Substitutions in an antibody Fv against a phage tail lysozyme domain-containing protein

The target is a phage tail lysozyme domain-containing protein from an Alphaproteobacteria bacterium.

Target sequence: MLPPYWHFEQHHIKAIVDTAYEESGFRPCVKSRDGSVGLWQWRGSRRVYLHWRANTPATTCVSAESQVRFMIDELLTRREASAFFAARDYHTARSIFVRGFEVRRADLIRRAGL

Starting heavy chain (HC) and light chain (LC), each numbered sequentially: VH: EVKLHQSGAELVNPGASVKISCKAPGYTFTDHRIEWVKQRPGHGLEWIGEIDIEDGNTNYNEKFKDKATFTADTSSNTAYMQLSSLTSDDSAVYYCAKGPHGYWGQGTTVTVSS VL: DIELTQSPSSMYASLGERVTITCKASQDVWYYVNWFQQKPGKSPKTLIYHASFLQDGVPSRFSGSGSGQDYSLIISSLEFEDMGIYYCLQHLDDDKTFGGGTKLELK

Co-folded model of the target and the binder:
């Protein structure tokens, strides 16, 4: 699936890792009150598919390794993937990652009361 | 073949409340959620919301948040939907369904007398 | 909120014909699209989940495809029992949305 010219540079990795810090504090087993779970706080149908892809019961914390694999799979299926890998700096990569990972940005801001 | 079993038809007065049950035969391995769907003749399908039977977490379509209330009894694998302040617009068939991969109940017809 | 536009709203088709029903989302839904069949007087039945996976017990003449905002349900060779109403659903986030439905009738 990954084109030959796509690979993670340091600014890509930092964008992904910093997003996990902001979402979960790097706690792979955290569950928020809205039902979001894990490093990148999956909920709803995405949470269900996380467990399904990881072959993990809905009540069991998905391993950090499986969470990383699932995040990469999601990233690679988004149409923003080429833009993310083409980004030359941290802030551009971070913005693309967050926007694509948080598909409904306006809805997220609204639910957070901002 | 796995099916959800819903409570029987209801004939109710305007302004009253009704509570519909949905018994699931067992959880799927990766998904404990029950979805609720409304269907009026000629109006297609409308998603009302969902409840996770295991932890009680709920998510409502904004349109129905003042109309529908979800509860669950984990020990009997039963979800409930209460519809309040009934009007003629609430006359419909109500379905439960098990997750996005899932199976549907047989439907519960609610008729609000005029 | 994600809108789904399902097309056509109704159609006639002959036995053995290839049928295509489309579902267009107002934004990218990442393959979180399901397809359902509802026969008269019956509850809906899941045919396809996650855009392209065939539900257990559904005939292989049914398939799903698409990406981004555009998804399709395909019946490769129409059979008599395929008459009914077909719905798509997007379930990417917590505000799930059904398409308006497609009534499929025998010509």
């Amino acid at each position: 699936m990954l084109p030959p010219y796509w690979h993670f540079e340091q600014h890509h990795i930092k964008a992904i890792v910093d997003t996990a810090y902001e979402e979960s504090g790097f706690r792979p087993c955290v569950k928020s009150r809205d039902g979001s779970v894990g490093l990148w706080q999956w909920r709803g149908s995405r949470r269900v598919y996380l467990h399904w892809r990881a072959n993990t019961p809905a009540t069991t914390c998905v391993s950090a390794e499986s969470q990383v694999r699932f995040m990469i799979d999601e990233l690679l299926t988004r149409r923003e993937a080429s833009a993310f890998f083409a980004a030359r700096d941290y802030h551009t990569a971070r913005s693309i990652f967050v926007r694509g990972f948080e598909v409904r940005r306006a809805d997220l801001i609204r639910r957070a009361g901002l | 073949e796995v099916k959800l079993h819903q409570s029987g038809a209801e004939l109710v007065n305007p302004g009253a409340s009704v509570k519909i049950s949905c018994k699931a035969p067992g959880y799927t391995f990766t998904d404990h959620r029950i979805e609720w769907v409304k269907q009026r003749p000629g109006h297609g399908l409308e998603w009302i919301g969902e409840i996770d039977i295991e932890d009680g977490n709920t998510n409502y379509n904004e349109k129905f948040k003042d109309k529908a209330t979800f509860t669950a009894d984990t020990s009997s694998n039963t979800a409930y939907m209460q519809l309040s302040s009934l009007t003629s617009d609430d006359s419909a068939v109500y379905y439960c369904a098990k997750g996005p991969h899932g199976y549907w109940g047989q439907g519960t017809t609610v008729t609000v007398s005029s | 909120d994600i809108e789904l536009t399902q097309s056509p709203s109704s159609m006639y088709a002959s036995l053995g014909e290839r049928v295509t029903i489309t579902c267009k989302a107002s934004q990218d839904v990442w393959y979180y699209v399901n397809w359902f069949q509802q026969k008269p007087g019956k509850s809906p039945k899941t045919l396809i989940y996650h855009a392209s996976f065939l539900q257990d017990g559904v005939p292989s003449r049914f398939s799903g495809s698409g990406s981004g905002q555009d998804y399709s349900l395909i019946i490769s060779s129409l059979e008599f029992e395929d008459m009914g109403i077909y719905y798509c659903l997007q379930h990417l986030d917590d505000d799930k949305t059904f398409g308006g439905g497609t009534k499929l009738e025998l010509k």

All structures and binding effects are computed, not measured.

1. The first mutant changes HC arginine 33 to leucine, HC histidine 101 to glutamate and LC aspartate 95 to proline. HC His101 hydrogen-bonds to target Tyr49, while the other two only graze the target. Bearing these substitutions, the antibody is predicted to bind about as strongly as before, so the starting design remains the parent sequence. HC Leu33 rests against target Gly44 and Val48, and HC Glu101 trades the hydrogen bond for contact with target Trp52. Gains and losses may cancel.

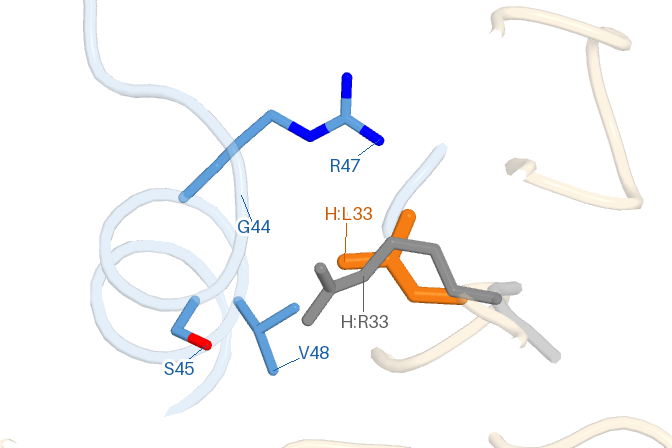
HC arginine 33 (gray) to leucine (orange), with target Gly44, Ser45, Arg47 and Val48 (blue). Here and below, any dashes link polar atoms that lie close in one sampled model; some don't hold up in repeat predictions, and the text doesn't count them.

2. LC histidine 50, which lies against target Tyr49, is changed to valine. Compared with the parent sequence, predicted binding is far weaker. No reliable binding arrangement emerges, perhaps because a short, branched side chain cannot replace a flat, polar ring.

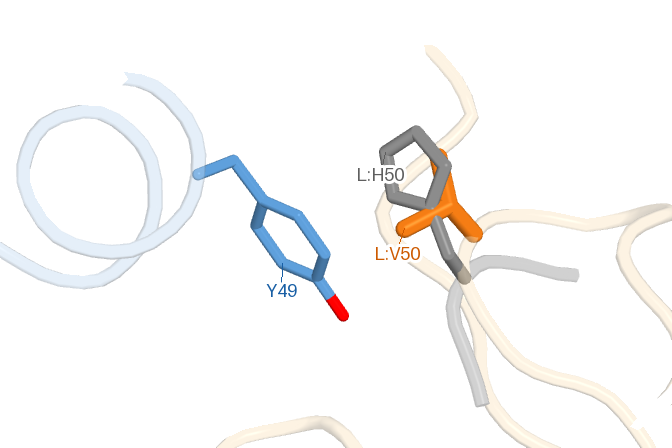
LC histidine 50 to valine, beside target Tyr49.

3. This mutant changes HC phenylalanine 29 to isoleucine, HC aspartate 31 to threonine and HC arginine 33 to tyrosine. HC Phe29 covers target Asn55, Thr56 and Pro57, and the others lie by target Val48. Once these substitutions are made, the antibody is expected to bind far more loosely. The complex cannot be modelled with confidence, and losing the phenylalanine ring is only one possible cause.

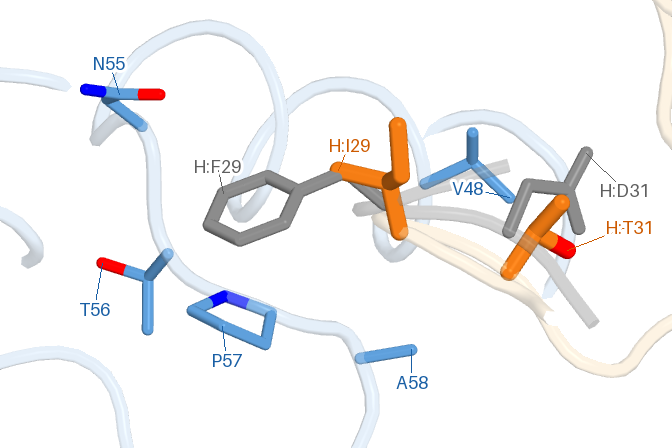
HC phenylalanine 29 to isoleucine and aspartate 31 to threonine, with target Val48 and Asn55 through Ala58.

4. HC threonine 30, which touches target His51 and Trp52, becomes isoleucine, and HC aspartate 31, against target Val48, becomes serine. The mutant is expected to show weaker binding than the parent sequence. HC Ser31 keeps its contact, while HC Ile30 meets target Val48 and Trp52 but leaves His51, which may explain the decline.

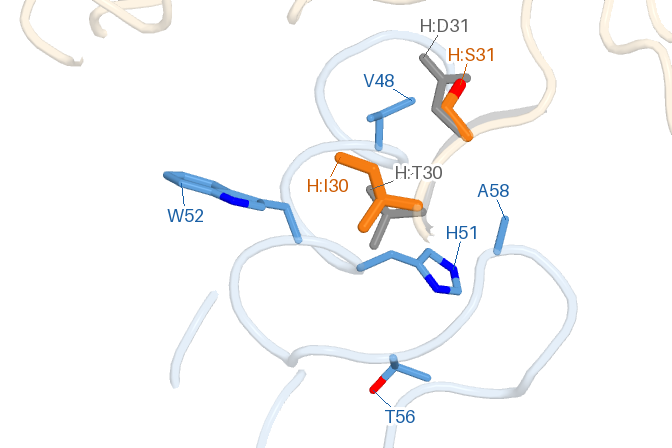
HC threonine 30 to isoleucine and aspartate 31 to serine, with target Val48, His51 and Trp52.

5. HC histidine 101 to proline is combined with LC aspartate 28 to tyrosine and LC aspartate 93 to tyrosine. The original residues contact target Tyr49, Arg79 and Arg104, respectively. The combined change greatly hurts predicted binding and leaves no dependable structure. Removing a hydrogen bond and two negative charges near arginines could be responsible.

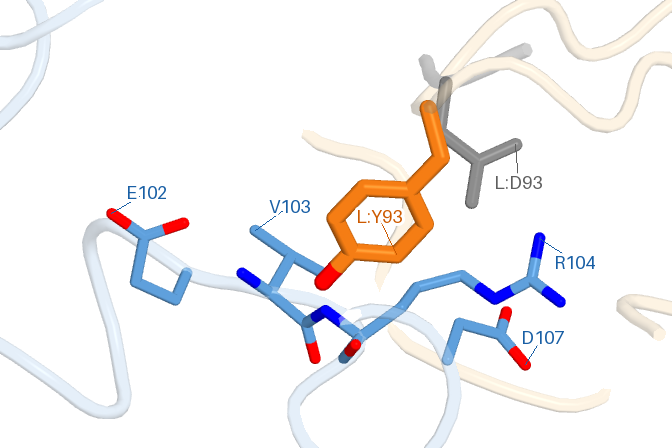
LC aspartate 93 to tyrosine, overlaid on the parent complex near target Arg104 and Asp107.

6. HC aspartate 55, which forms a salt bridge from CDR-H2 to target Lys31, is changed to arginine. With this substitution, the antibody is predicted to bind far less strongly. Its placement becomes uncertain, probably because the charge reversal turns attraction into repulsion.

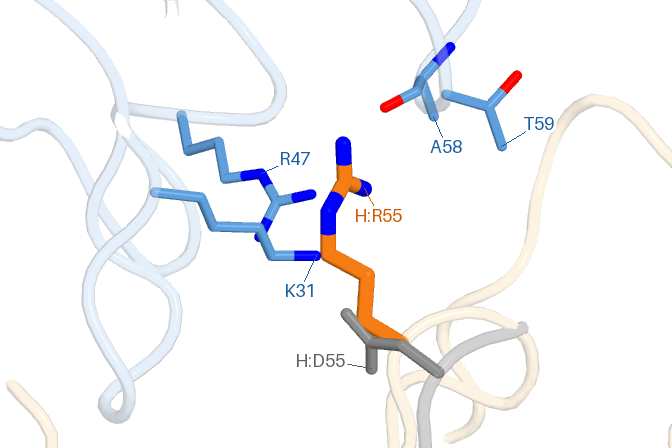
HC aspartate 55 to arginine, overlaid on the parent complex near target Lys31 and Arg47.

7. LC aspartate 93, the CDR-L3 salt-bridge partner of target Arg104, is changed to valine. Against the parent sequence, computed binding is far weaker, with no convincing complex. Neither valine nor the earlier tyrosine can pair with a positive charge, suggesting that the carboxylate matters.

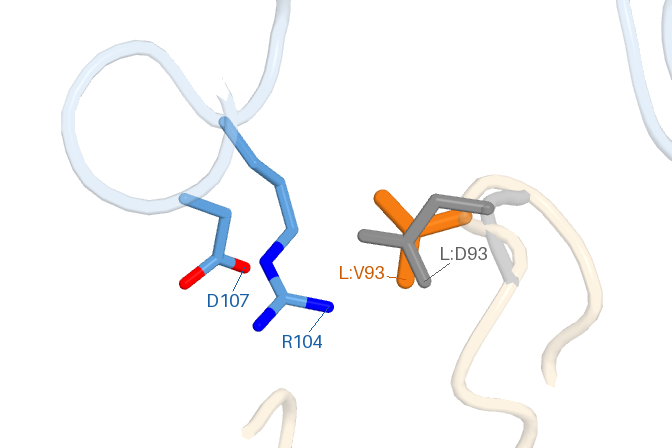
LC aspartate 93 to valine, overlaid on the parent complex near target Arg104 and Asp107.

8. This mutant combines HC aspartate 31 to serine, HC arginine 33 to leucine and LC histidine 91 to aspartate. Both HC residues lie by target Val48, while LC His91 hydrogen-bonds to target Ser45 and touches Tyr49. Once these are in place, the antibody is predicted to bind more tightly, and the mutant becomes the parent sequence. HC Leu33 packs against target Gly44 and Val48, LC Asp91 keeps a hydrogen bond to target Ser45, and LC Tyr32 gains one to target Glu74. Leucine plausibly suits its nonpolar neighbors, but this mutant alone cannot apportion the credit.

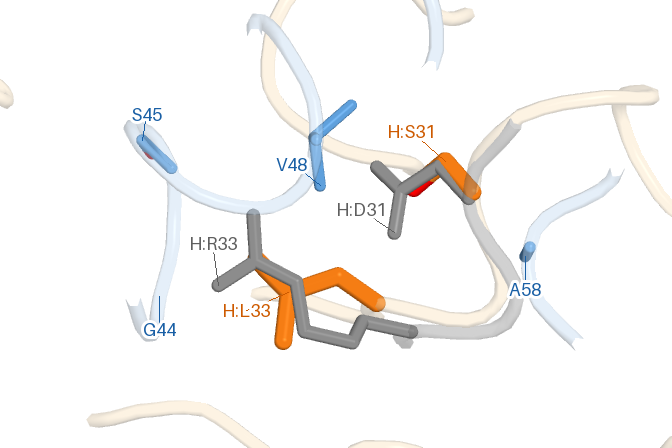
HC arginine 33 to leucine and aspartate 31 to serine, with target Gly44, Ser45 and Val48.

9. HC serine 31 returns to aspartate, HC leucine 33 becomes tyrosine and LC aspartate 91 returns to histidine. Between them, the outgoing residues touch target Gly44, Ser45 and Val48. The mutant is expected to bind more weakly than the parent sequence. HC Tyr33 hydrogen-bonds to the backbone of target Gly44, but LC Asn34 loses its bond to target Tyr49 and LC Asp94 its packing against target Arg43. These losses may outweigh the local gain.

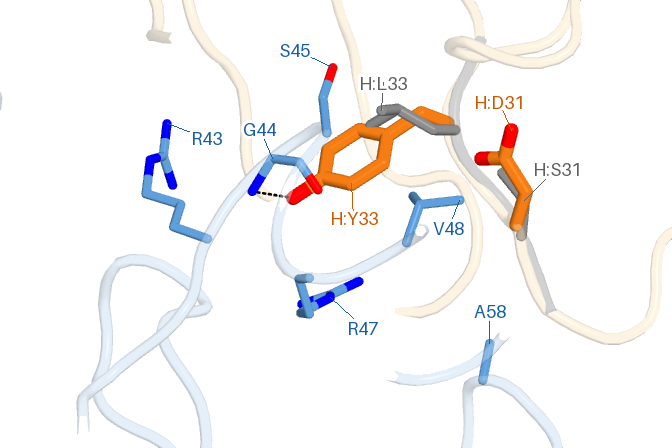
HC leucine 33 to tyrosine and serine 31 to aspartate, with target Gly44, Arg47 and Val48.

10. HC leucine 33 to tyrosine and LC aspartate 91 to histidine are now made with HC Ser31 retained, again replacing partners of target Gly44, Ser45 and Val48. This change severely hurts predicted binding, and no trustworthy complex results. The milder loss in mutant 9 suggests that serine is not always preferable to aspartate at HC position 31.

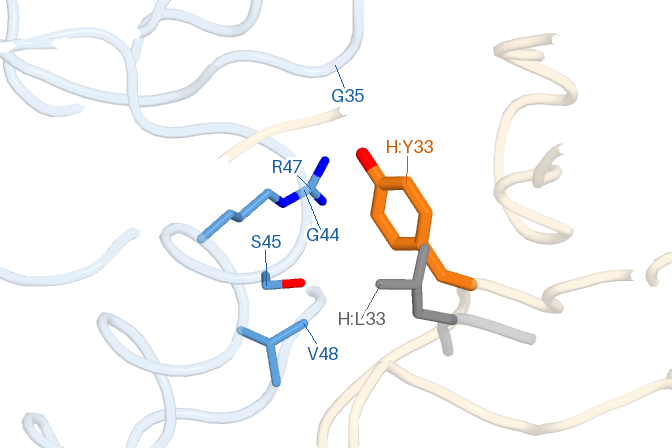
HC leucine 33 to tyrosine, with target Gly44, Ser45, Arg47 and Val48.

11. The substitutions are HC aspartate 52 to asparagine, HC aspartate 55 to serine and HC proline 100 to alanine. HC Asp52 grazes target Arg47, HC Asp55 forms salt bridges with target Lys31 and Arg47, and HC Pro100 rests on target Val48 and Tyr49. Bearing all three, the antibody is predicted to bind far less strongly, in no well-defined orientation. Lost charge pairing and a more flexible CDR-H3 could both contribute.

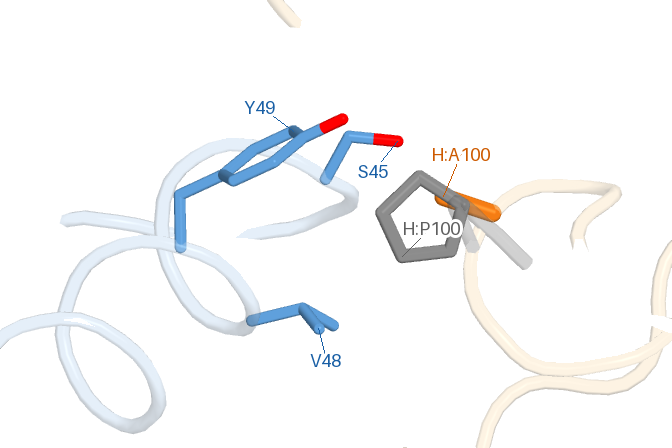
HC proline 100 to alanine, overlaid on the parent complex near target Ser45, Val48 and Tyr49.

12. HC phenylalanine 29 becomes tyrosine, HC proline 100 becomes aspartate and LC glutamine 27 becomes asparagine. The first covers target Asn55 through Pro57, the second touches Val48 and Tyr49, and the third brushes Val103. Relative to the parent sequence, predicted binding is weaker. HC Tyr29 retains only a backbone hydrogen bond to target Ala58, while HC Asp100 bonds to target Ser45 but leaves Val48. Lost packing is a likely cause.

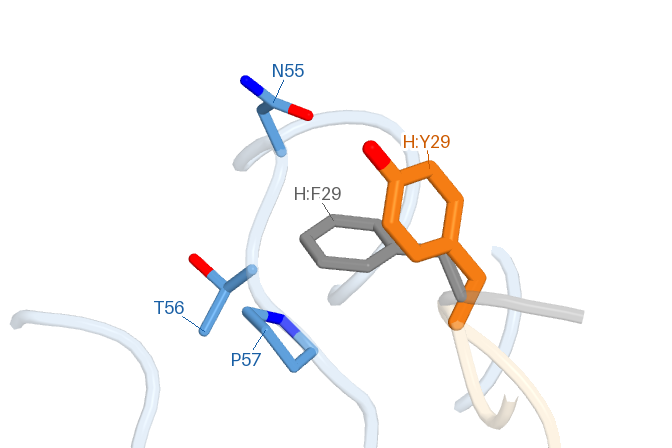
HC phenylalanine 29 to tyrosine, with target Asn55, Thr56 and Pro57.

13. This mutant changes HC threonine 30 to methionine, LC tyrosine 32 to phenylalanine and LC leucine 92 to tyrosine. HC Thr30 touches target His51 and Trp52, LC Tyr32 hydrogen-bonds to target Glu74, and LC Leu92 touches target Val103. Once the substitutions are made, modelled binding is looser. The antibody shifts to another surface, where both new LC rings meet target Ala64. Losing the hydroxyl of LC Tyr32 may help unsettle the original arrangement.

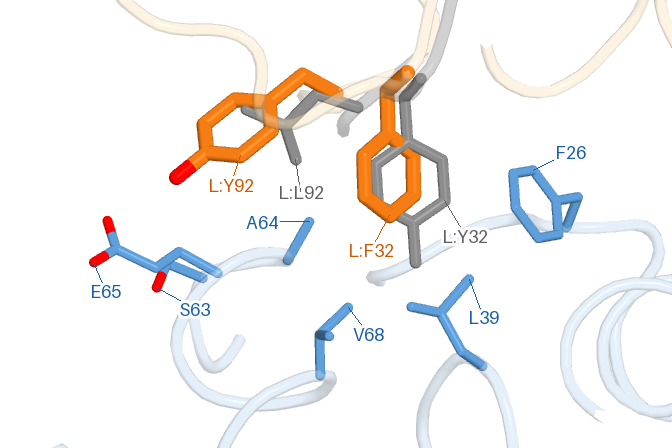
LC tyrosine 32 to phenylalanine and leucine 92 to tyrosine near target Phe26, Ala64 and Glu65, with the parent antibody overlaid on the mutant complex.

14. LC aspartate 91, hydrogen-bonded to target Ser45, is changed to histidine on its own. The mutant is expected to show weaker binding than the parent sequence. LC His91 bonds to target Ser45 and adds contact with Tyr49, yet HC Asp55 loses its salt bridge to target Arg47 and LC Asn34 its bond to target Tyr49. Aspartate therefore seems to support the wider interface. The larger loss in mutant 10 points to an added cost from HC Tyr33.

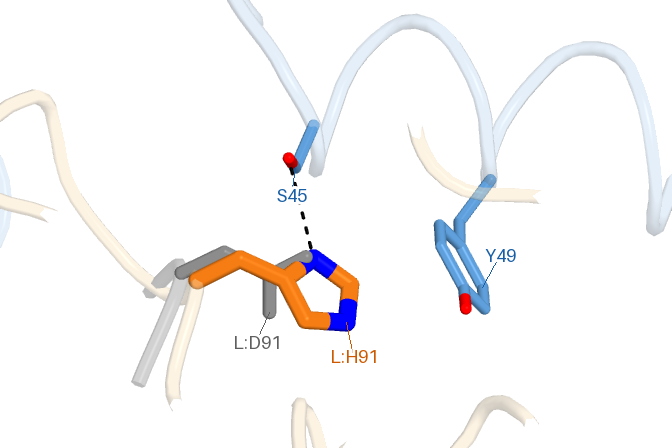
LC aspartate 91 to histidine, with target Ser45 and Tyr49.

15. LC tyrosine 32 to aspartate is paired with LC histidine 50 to asparagine. Both original rings lie against target Tyr49, and they hydrogen-bond to target Glu74 and Arg53, respectively. The double change greatly hurts computed binding and yields no reliable structure. The smaller residues probably sacrifice ring packing, and aspartate may repel target Glu74.

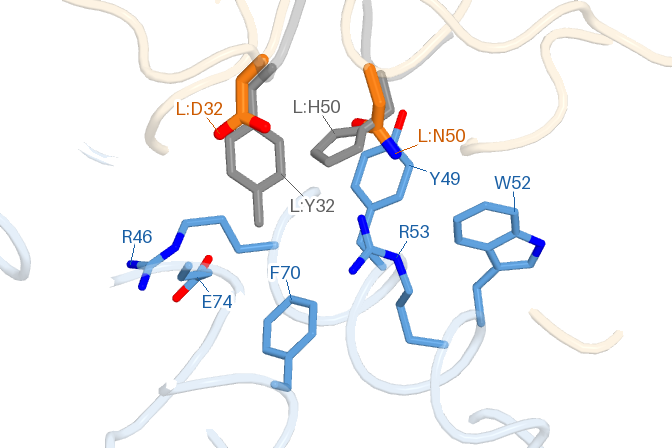
LC histidine 50 to asparagine and tyrosine 32 to aspartate, overlaid on the parent complex near target Tyr49, Arg53 and Glu74.

16. HC glycine 99, which scarcely reaches target Val48, becomes leucine, and LC phenylalanine 53, against target Trp52, becomes tyrosine. Bearing both substitutions, the antibody is predicted to bind far more strongly, and it becomes the parent sequence. LC Tyr53 still touches target Trp52, and HC Leu99 makes no consistent target contact. The contacts do not explain the gain, and neither substitution can be credited alone.

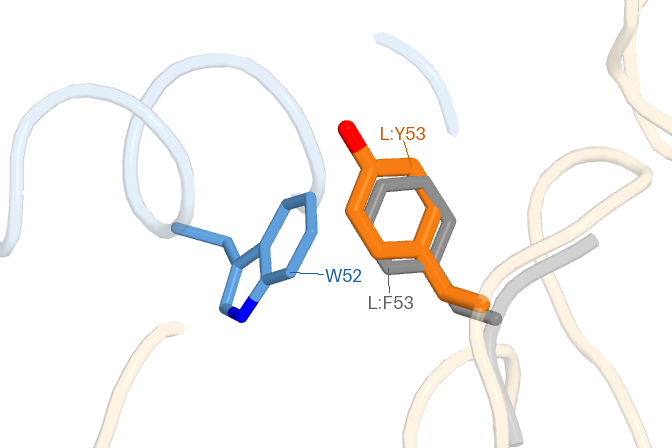
LC phenylalanine 53 to tyrosine, beside target Trp52.

17. HC threonine 30, against target His51 and Trp52, becomes tryptophan, and LC aspartate 28, hydrogen-bonded to the backbone of target Arg79, becomes leucine. Compared with the parent sequence, predicted binding is weaker. HC Trp30 additionally reaches target Asn55 and Thr56, but LC Leu28 lacks the hydrogen bond, and LC Trp30 leaves target Glu74 and Phe101. Disturbing CDR-L1 may cost more than the larger ring provides.

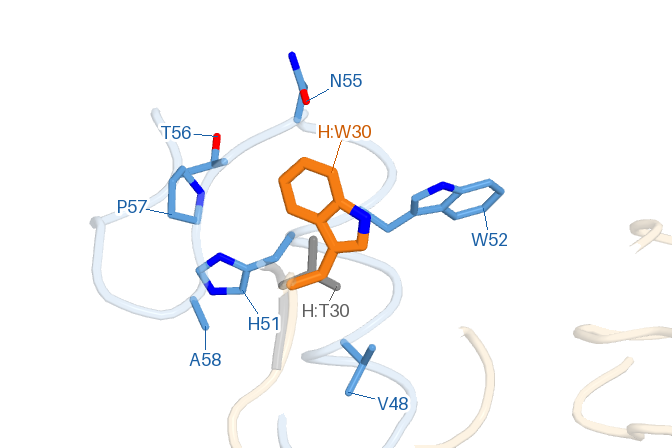
HC threonine 30 to tryptophan, with target His51, Trp52, Asn55 and Thr56.

18. LC tyrosine 31, a CDR-L1 residue resting on target Thr77, is changed to arginine. Once arginine is in place, the antibody is predicted to bind more tightly, and the substitution is kept. LC Arg31 touches the same target residue without forming a salt bridge, so the contacts leave the improvement unexplained.

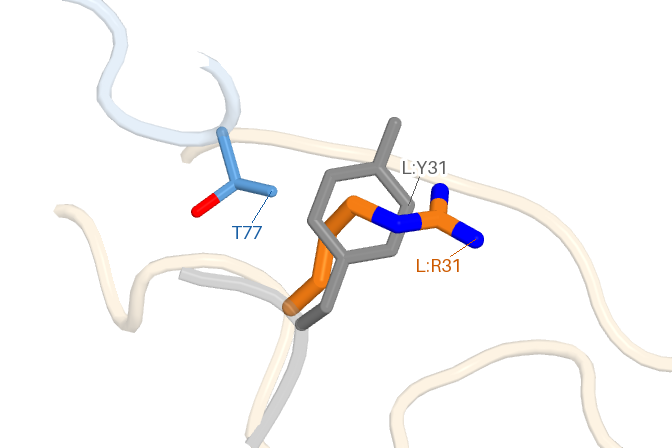
LC tyrosine 31 to arginine, beside target Thr77.

Mutant 18 is the best design overall, with a confidently modelled interface and far stronger predicted binding than the starting antibody. It carries HC Ser31, Leu33 and Leu99, together with LC Arg31, Tyr53 and Asp91.

Final sequence: VH: EVKLHQSGAELVNPGASVKISCKAPGYTFTSHLIEWVKQRPGHGLEWIGEIDIEDGNTNYNEKFKDKATFTADTSSNTAYMQLSSLTSDDSAVYYCAKLPHGYWGQGTTVTVSS VL: DIELTQSPSSMYASLGERVTITCKASQDVWRYVNWFQQKPGKSPKTLIYHASYLQDGVPSRFSGSGSGQDYSLIISSLEFEDMGIYYCLQDLDDDKTFGGGTKLELK

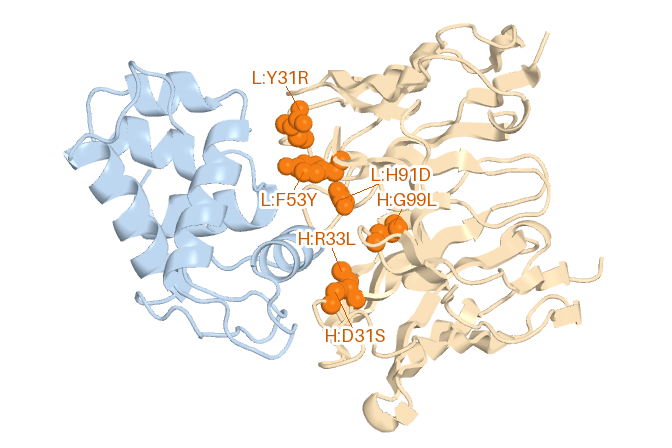
The final complex, with the target pale blue, the antibody pale orange and the substituted side chains as orange spheres.

The predictions favor a binder that surrounds the target helix from Ser45 to Trp52 with rings and compact side chains. HC Leu33 and Pro100 cover target Val48, LC Tyr32 and His50 meet target Tyr49, and HC Thr30 fits against target His51 and Trp52. Nearby, HC Phe29 covers the target's Asn55 to Pro57 loop, and LC Trp30 and Tyr32 engage target Glu74.

They also favor acidic partners for the target's basic residues: HC Asp52 for Arg47, HC Glu54 and Asp55 for Lys31, and LC Asp94 for Arg43. Single substitutions support keeping HC Asp55 and LC Arg31, His50, Asp91 and Asp93, although the last is not among the final contacts. HC Leu99 and LC Tyr53 are favored as a pair.

The predictions argue against neutralizing or reversing the tested charges at HC position 55 and LC positions 91 and 93, or removing the LC rings beside target Tyr49. Tyrosine at HC position 33 and larger residues at HC position 30 also fare poorly, though they appear only alongside other substitutions.